A tryptophan in a loop near the amino terminus was the most distinctive residue of the binding site on this target, the crossover junction endodeoxyribonuclease RuvC from Planctomycetota. The site also included a strand with backbone groups available for pairing, and a leucine-rich patch where a helix ran into a loop. The binder was a nanobody of 121 residues. Every complex described here was modeled, and every outcome was predicted from those models rather than measured.

Target sequence: MTADAVRILGIDPGLRLTGYAVVEAAPGRWDPALVEAGVIRLDADASVERRLVQLRDDVREVIAELRPGRGAVETLFAHVKHPRTAILMGHARGVILLELAAAGLPVGQLTATAVKKSLTGGGHASKGQVQRAVQSQLGLAAPPEPPDVADAIAIALCAGRRLATGR

Starting nanobody: QVQLVESGGGLVQAGGSLRLSCAASGFTYRVWRMEWYRQAPGKEREGVALISWDGHGTRYADSVKGRFTISRDNAKNTVYLQMNSLKPEDTAVYYCNVLVQSPSGIIRAYWGQGTQVTVSA

Numbering runs sequentially along each chain and follows no antibody scheme; residues belong to the binder unless assigned to the target.

In the starting model, CDR3 lay along the target strand. Ile107 and Ala109 formed backbone hydrogen bonds with target Ala37 and Val35, Leu99 packed against target Leu34, and Arg108 made a salt bridge with target Glu36. In CDR2, Leu50 and Arg59 rested on target Trp30, while Trp53 met the target loop from Gly139 to Ala141. Each mutant was compared with the working design, the best sequence found up to that point.

The mutant Glu46Val, Val48Thr, Leu99Tyr scored far below the starting design. Framework position 46 had no consistent target contact, and position 48 only grazed target Trp30, before and after. Tyr99 still packed against target Leu34 and added a hydrogen bond to its backbone. That bond did not rescue the combination, although the loss could not be assigned to any one substitution.

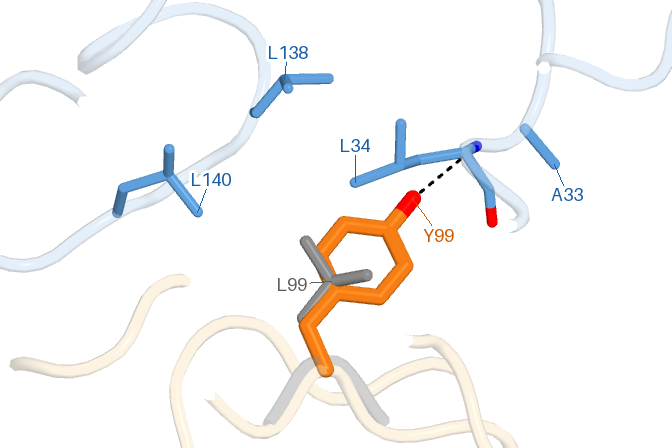
Leu99Tyr near target Ala33, Leu34, Leu138 and Leu140, with the old side chain in gray, the new one in orange and target residues in blue. Here and below, any dashes link polar atoms that lie close in one sampled model; the text counts only contacts that most of the models share.

Combining Ala49Phe, Gly105Tyr and Ile107Glu was predicted to be severely damaging, and no reliable binding mode emerged. Ile107 had packed against target Leu34 and Pro144, a nonpolar setting likely to disfavor a carboxylate. The other substitutions put aromatic rings where small residues had only brushed target Trp30 and Ala37, so they may also have contributed.

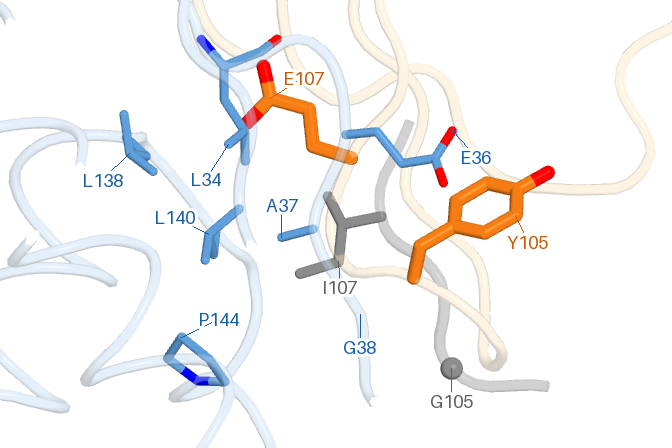
Ile107Glu and Gly105Tyr with target Leu34, Glu36, Ala37 and Pro144.

Glu46Gln, Ser52Trp and Leu99Ile together left the score essentially unchanged, and the starting design was retained. Position 46 remained out of steady contact, and Trp52 lay against target Gly139 as the serine had. Ile99 reached target Leu138 as well as Leu34, and Ile107 gained target Leu140. However, Trp53 lost both its backbone hydrogen bond to target Gly139 and its packing on target Leu140. Gains and losses may have canceled.

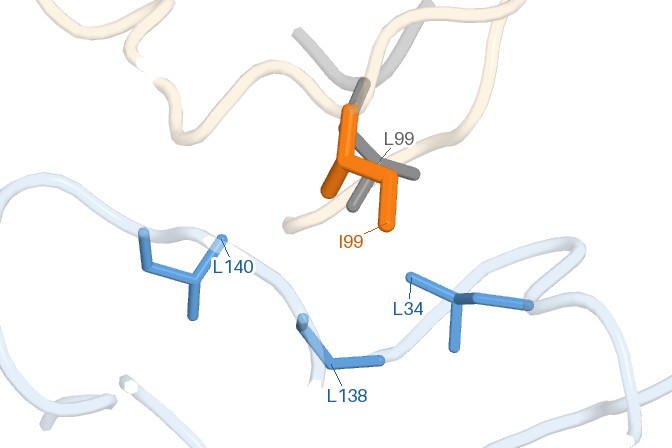
Leu99Ile beside target Leu34, Leu138 and Leu140.

With Trp53Asn alone, predicted binding was weaker. The tryptophan had packed against target Leu140 and Ala141 while its backbone bonded to target Gly139; asparagine kept only the alanine contact. A new hydrogen bond from Arg33 to the backbone of target Leu138 did not compensate. The broad indole ring probably helped hold CDR2 in position for backbone bonding.

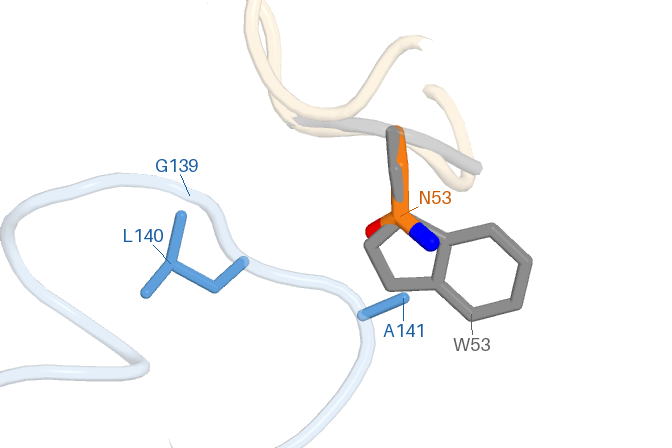
Trp53Asn at target Gly139, Leu140 and Ala141.

Leu99Val underperformed in silico. Valine still touched target Leu34, and Arg33 again gained a bond to the backbone of target Leu138. Being shorter than leucine and branched at the beta carbon, valine may have fitted this nonpolar patch less closely.

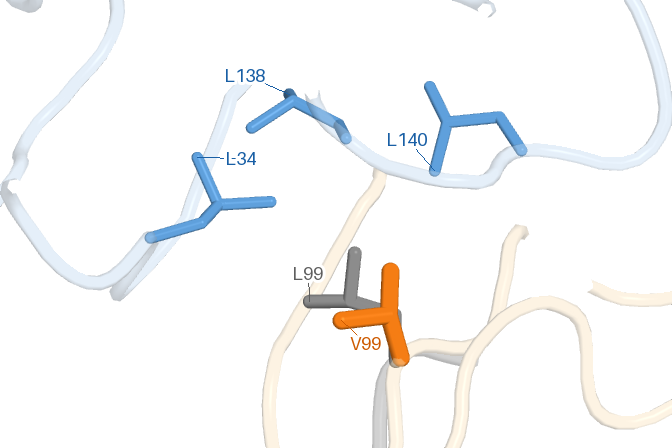
Leu99Val facing target Leu34, Leu138 and Leu140.

The combination of Glu46Arg, Ile106Ala and Ala109Phe was greatly inferior by the score and could not be placed confidently on the target. It reversed a framework charge, shortened a side chain that had packed against target Glu36, and added a ring where Ala109 had paired with target Val35. Crowding at the paired strands was one plausible cause.

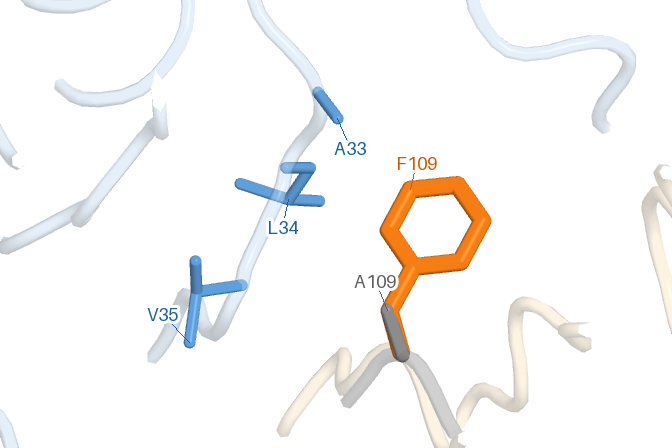
Ala109Phe alongside target Ala33, Leu34 and Val35.

Ala109Trp by itself also scored far below the working design, again without a dependable pose. Here the effect belonged to position 109 alone. Backbone pairing brings two chains close together, and the methyl group of alanine already touched target Val35. There was probably no room for an indole ring.

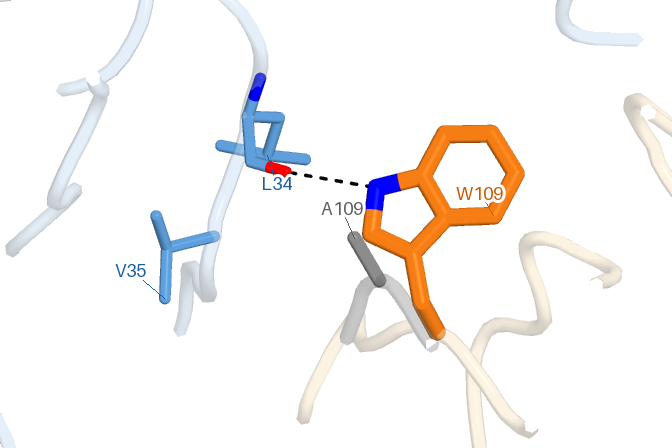
Ala109Trp next to target Leu34 and Val35.

For Leu99Phe, predicted binding was much weaker, and the model found no convincing arrangement of the complex. Phenylalanine is hydrophobic like leucine, but its ring is larger, flat and rigid. The contact with target Leu34 therefore seemed to depend on shape as well as nonpolar character.

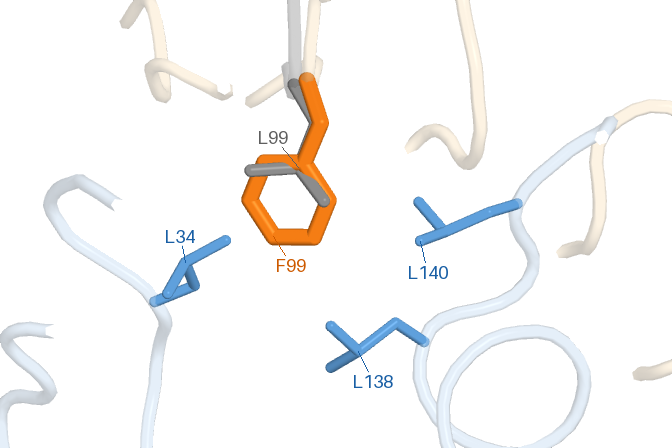
Leu99Phe with target Leu34, Leu138 and Leu140.

A mutant carrying Ser52Thr, Gly105Val and Ile107Arg underperformed heavily, leaving its placement unresolved. Arginine, like glutamate earlier, brought a charge to a position that had packed against target Leu34 and Pro144. Both mutants also replaced Gly105, however, and this one added a branch beside target Gly139 at position 52. The case against charge at 107 thus remained an inference.

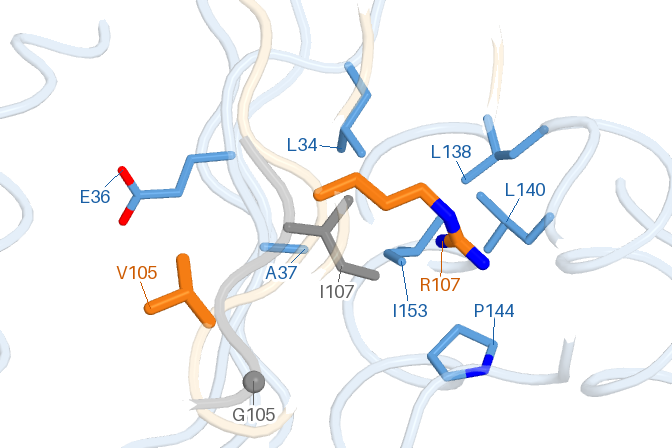
Ile107Arg and Gly105Val, laid onto the earlier design's pose, near target Leu34, Glu36, Ala37 and Pro144.

Leu50Ser, Gln101Asn and Ala109Gly together outperformed the starting design in silico, and this mutant became the working design. Ser50 still touched target Trp30, while position 101 had no lasting contact in either form. Gly109 gave up packing against target Val35 but kept the backbone hydrogen bond, and Trp32 gained a contact with target Ala141. Smaller side chains may have let the surfaces settle together more comfortably, though no individual substitution could be credited.

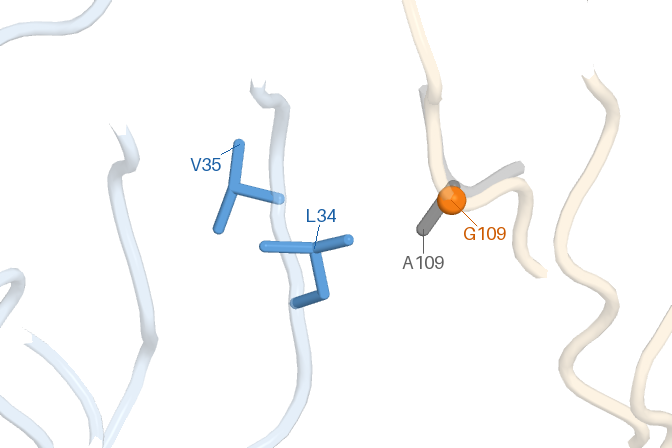
Ala109Gly opposite target Leu34 and Val35.

On this new background, Ala49Leu was predicted to be strongly damaging. Alanine had only skimmed target Trp30, and leucine made no steady target contact. Elsewhere, Ser50 lost target Trp30, Trp53 lost target Leu140, and a salt bridge between Arg59 and target Asp31 disappeared, while Arg33 gained a bond to the backbone of target Gln137. Extra bulk in the framework just before CDR2 may have displaced that whole segment.

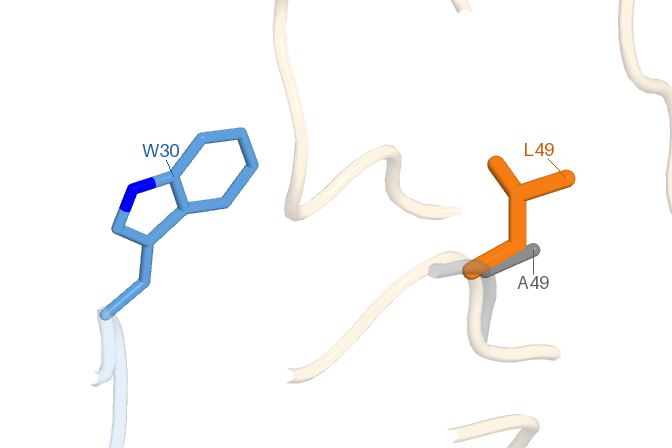
Ala49Leu near target Trp30.

Leu99Ile, now on its own, scored far below the working design. Isoleucine retained target Leu34 and added target Leu138, so the contacts did not explain the loss. Its beta branch, shared with valine, may have been unfavorable here. The earlier neutral result had involved different companion substitutions and a different background, and had not established that isoleucine was harmless.

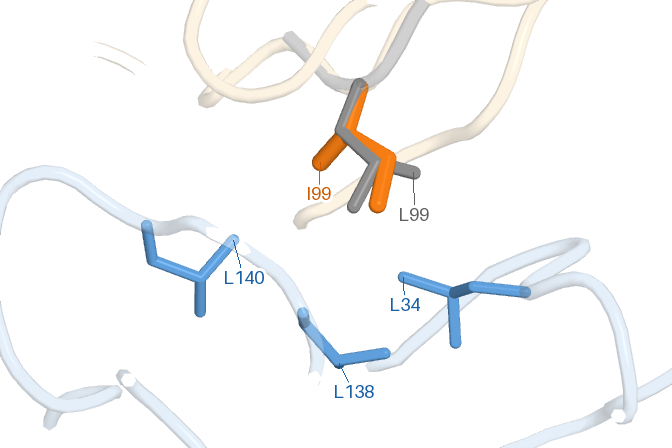
Leu99Ile with target Leu34, Leu138 and Leu140.

Predicted binding fell sharply with Ile107Val. Valine preserved the backbone hydrogen bond to target Ala37 and the packing on target Leu34, but no longer reached target Pro144. Arg108 gained packing against target Glu36, and a backbone hydrogen bond linked Arg45 to target Arg29, without offsetting the loss. The extra carbon of isoleucine apparently mattered because it let one side chain span the target's strand and loop.

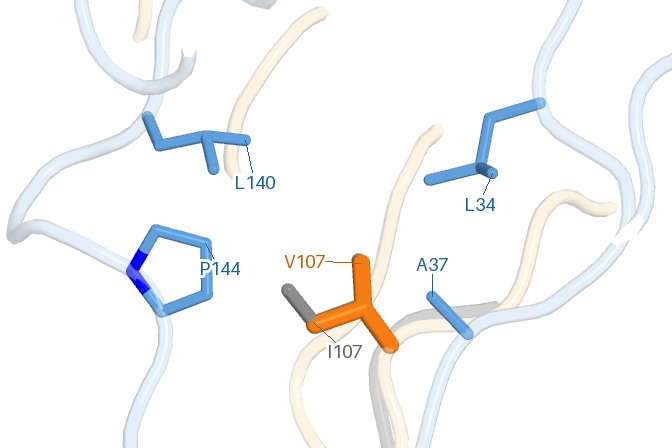
Ile107Val among target Leu34, Ala37, Leu140 and Pro144.

The mutant Gly47Trp, Leu99Tyr, Arg108Leu was far inferior by the score and yielded no trustworthy complex. It placed a large ring where glycine had lightly touched target Trp30, put another where leucine had met target Leu34, and removed the charge that had paired with target Glu36. Any of these could have been responsible.

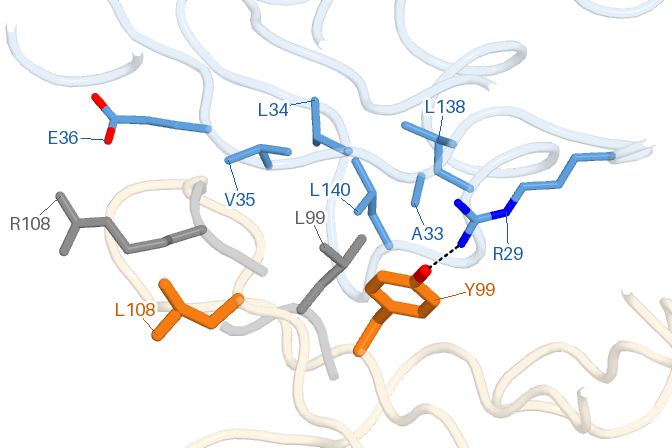
Leu99Tyr and Arg108Leu with target Leu34, Val35, Glu36 and Leu138.

Ser50Thr scored below the working design. Both residues packed against target Trp30, so no lost contact accounted for the difference. Threonine retains the hydroxyl but adds a methyl group, which may have fitted poorly against the indole. That reading was consistent with the earlier gain when serine, along with other substitutions, replaced leucine.

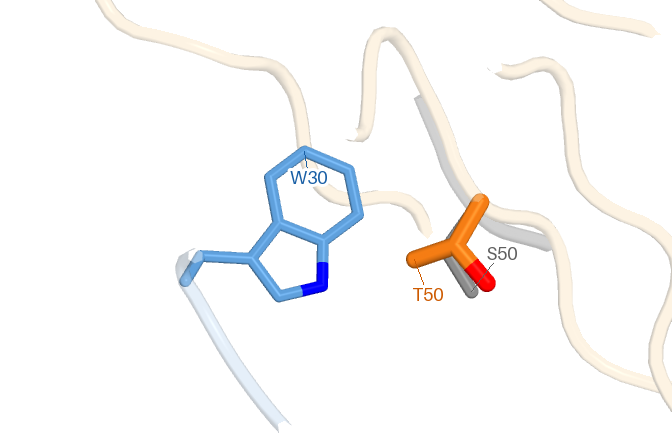
Ser50Thr against target Trp30.

Leu99Trp underperformed by a wide margin in silico, and its position on the target was uncertain. The largest aromatic side chain thus behaved like phenylalanine in place of the leucine that had packed on target Leu34. Since smaller and isomeric replacements had also lost when tested alone, the position appeared to need the particular shape of leucine.

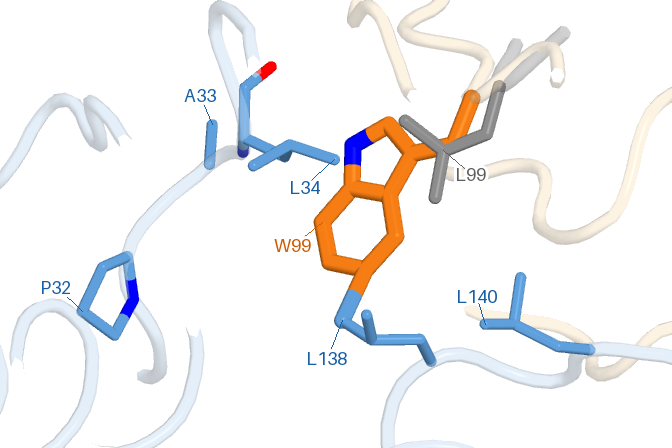
Leu99Trp near target Ala33, Leu34, Leu138 and Leu140.

Ile51Val was predicted to be advantageous and was carried into the working design. Neither residue made consistent contact with the target, so the interface offered no direct explanation. Position 51 lies between the contacting residues Ser50 and Ser52, and a smaller side chain may have adjusted how CDR2 sat on the nanobody core.

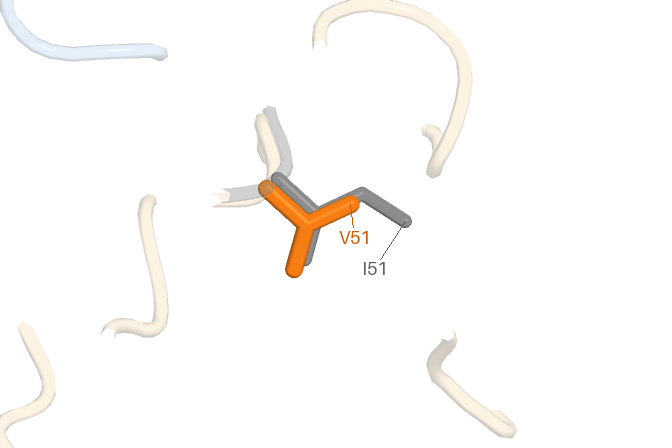
Ile51Val, with no target residue close enough to be drawn.

With Val48Gln, Arg108Leu and Gly109Thr, predicted binding was far weaker, and no credible pose was obtained. Glutamine replaced a nonpolar framework residue that had just reached target Trp30, leucine removed the partner of target Glu36, and threonine added a branched side chain at the backbone pairing with target Val35. The result agreed with a preference for little bulk at 109, but did not separate that effect from the others.

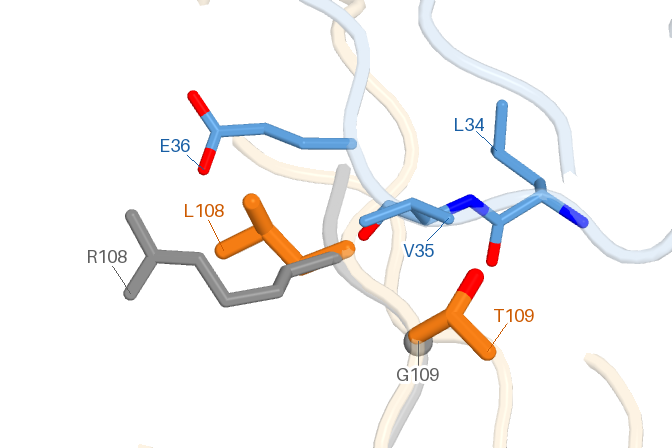
Gly109Thr and Arg108Leu, laid onto the earlier design's pose, beside target Leu34, Val35 and Glu36.

The best design overall carried Leu50Ser, Ile51Val, Gln101Asn and Ala109Gly. It was superior to the start by the score, and its interface was predicted with confidence.

Final nanobody: QVQLVESGGGLVQAGGSLRLSCAASGFTYRVWRMEWYRQAPGKEREGVASVSWDGHGTRYADSVKGRFTISRDNAKNTVYLQMNSLKPEDTAVYYCNVLVNSPSGIIRGYWGQGTQVTVSA

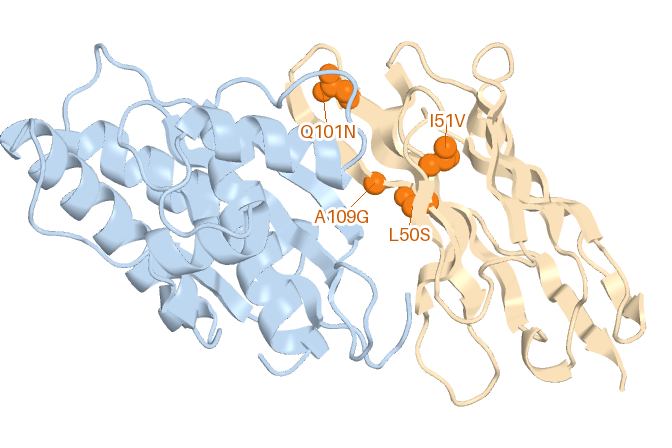
The whole final complex, with the target in pale blue, the binder in pale orange and side chains that differ from the start as orange spheres.

Taken together, the predictions favored a binder whose CDR3 paired with the target strand, through the backbones of residues 107 and 109 at target Ala37 and Val35. They favored isoleucine at 107, long enough to reach both target Leu34 and Pro144, and leucine at 99, which in the final model packed against target Leu34 and Leu138. Position 109 was best kept as small as glycine or alanine. Arg108 supplied a salt bridge to target Glu36, although it was never replaced alone.

At the target loop from Gly139 to Ala141, the models favored the broad ring of Trp53, with Trp32 packing against the same loop. Around target Trp30 they favored small residues, alanine at 49 and serine at 50, followed by valine at the noncontacting position 51. In the final model, Tyr37 hydrogen-bonded to that target tryptophan and Arg59 packed against it. Nearby, Arg45, Arg59 and Asp62 formed salt bridges with target Glu24, Asp31 and Arg29, respectively, though these were not tested by substitution.

The predictions argued against aromatic or beta-branched residues at 99, added bulk at 49 or 109, a small polar residue at 53, and a shorter or, less certainly, charged side chain at 107. On this target they favored a close match of side-chain shape and intact backbone pairing over simply adding nonpolar surface.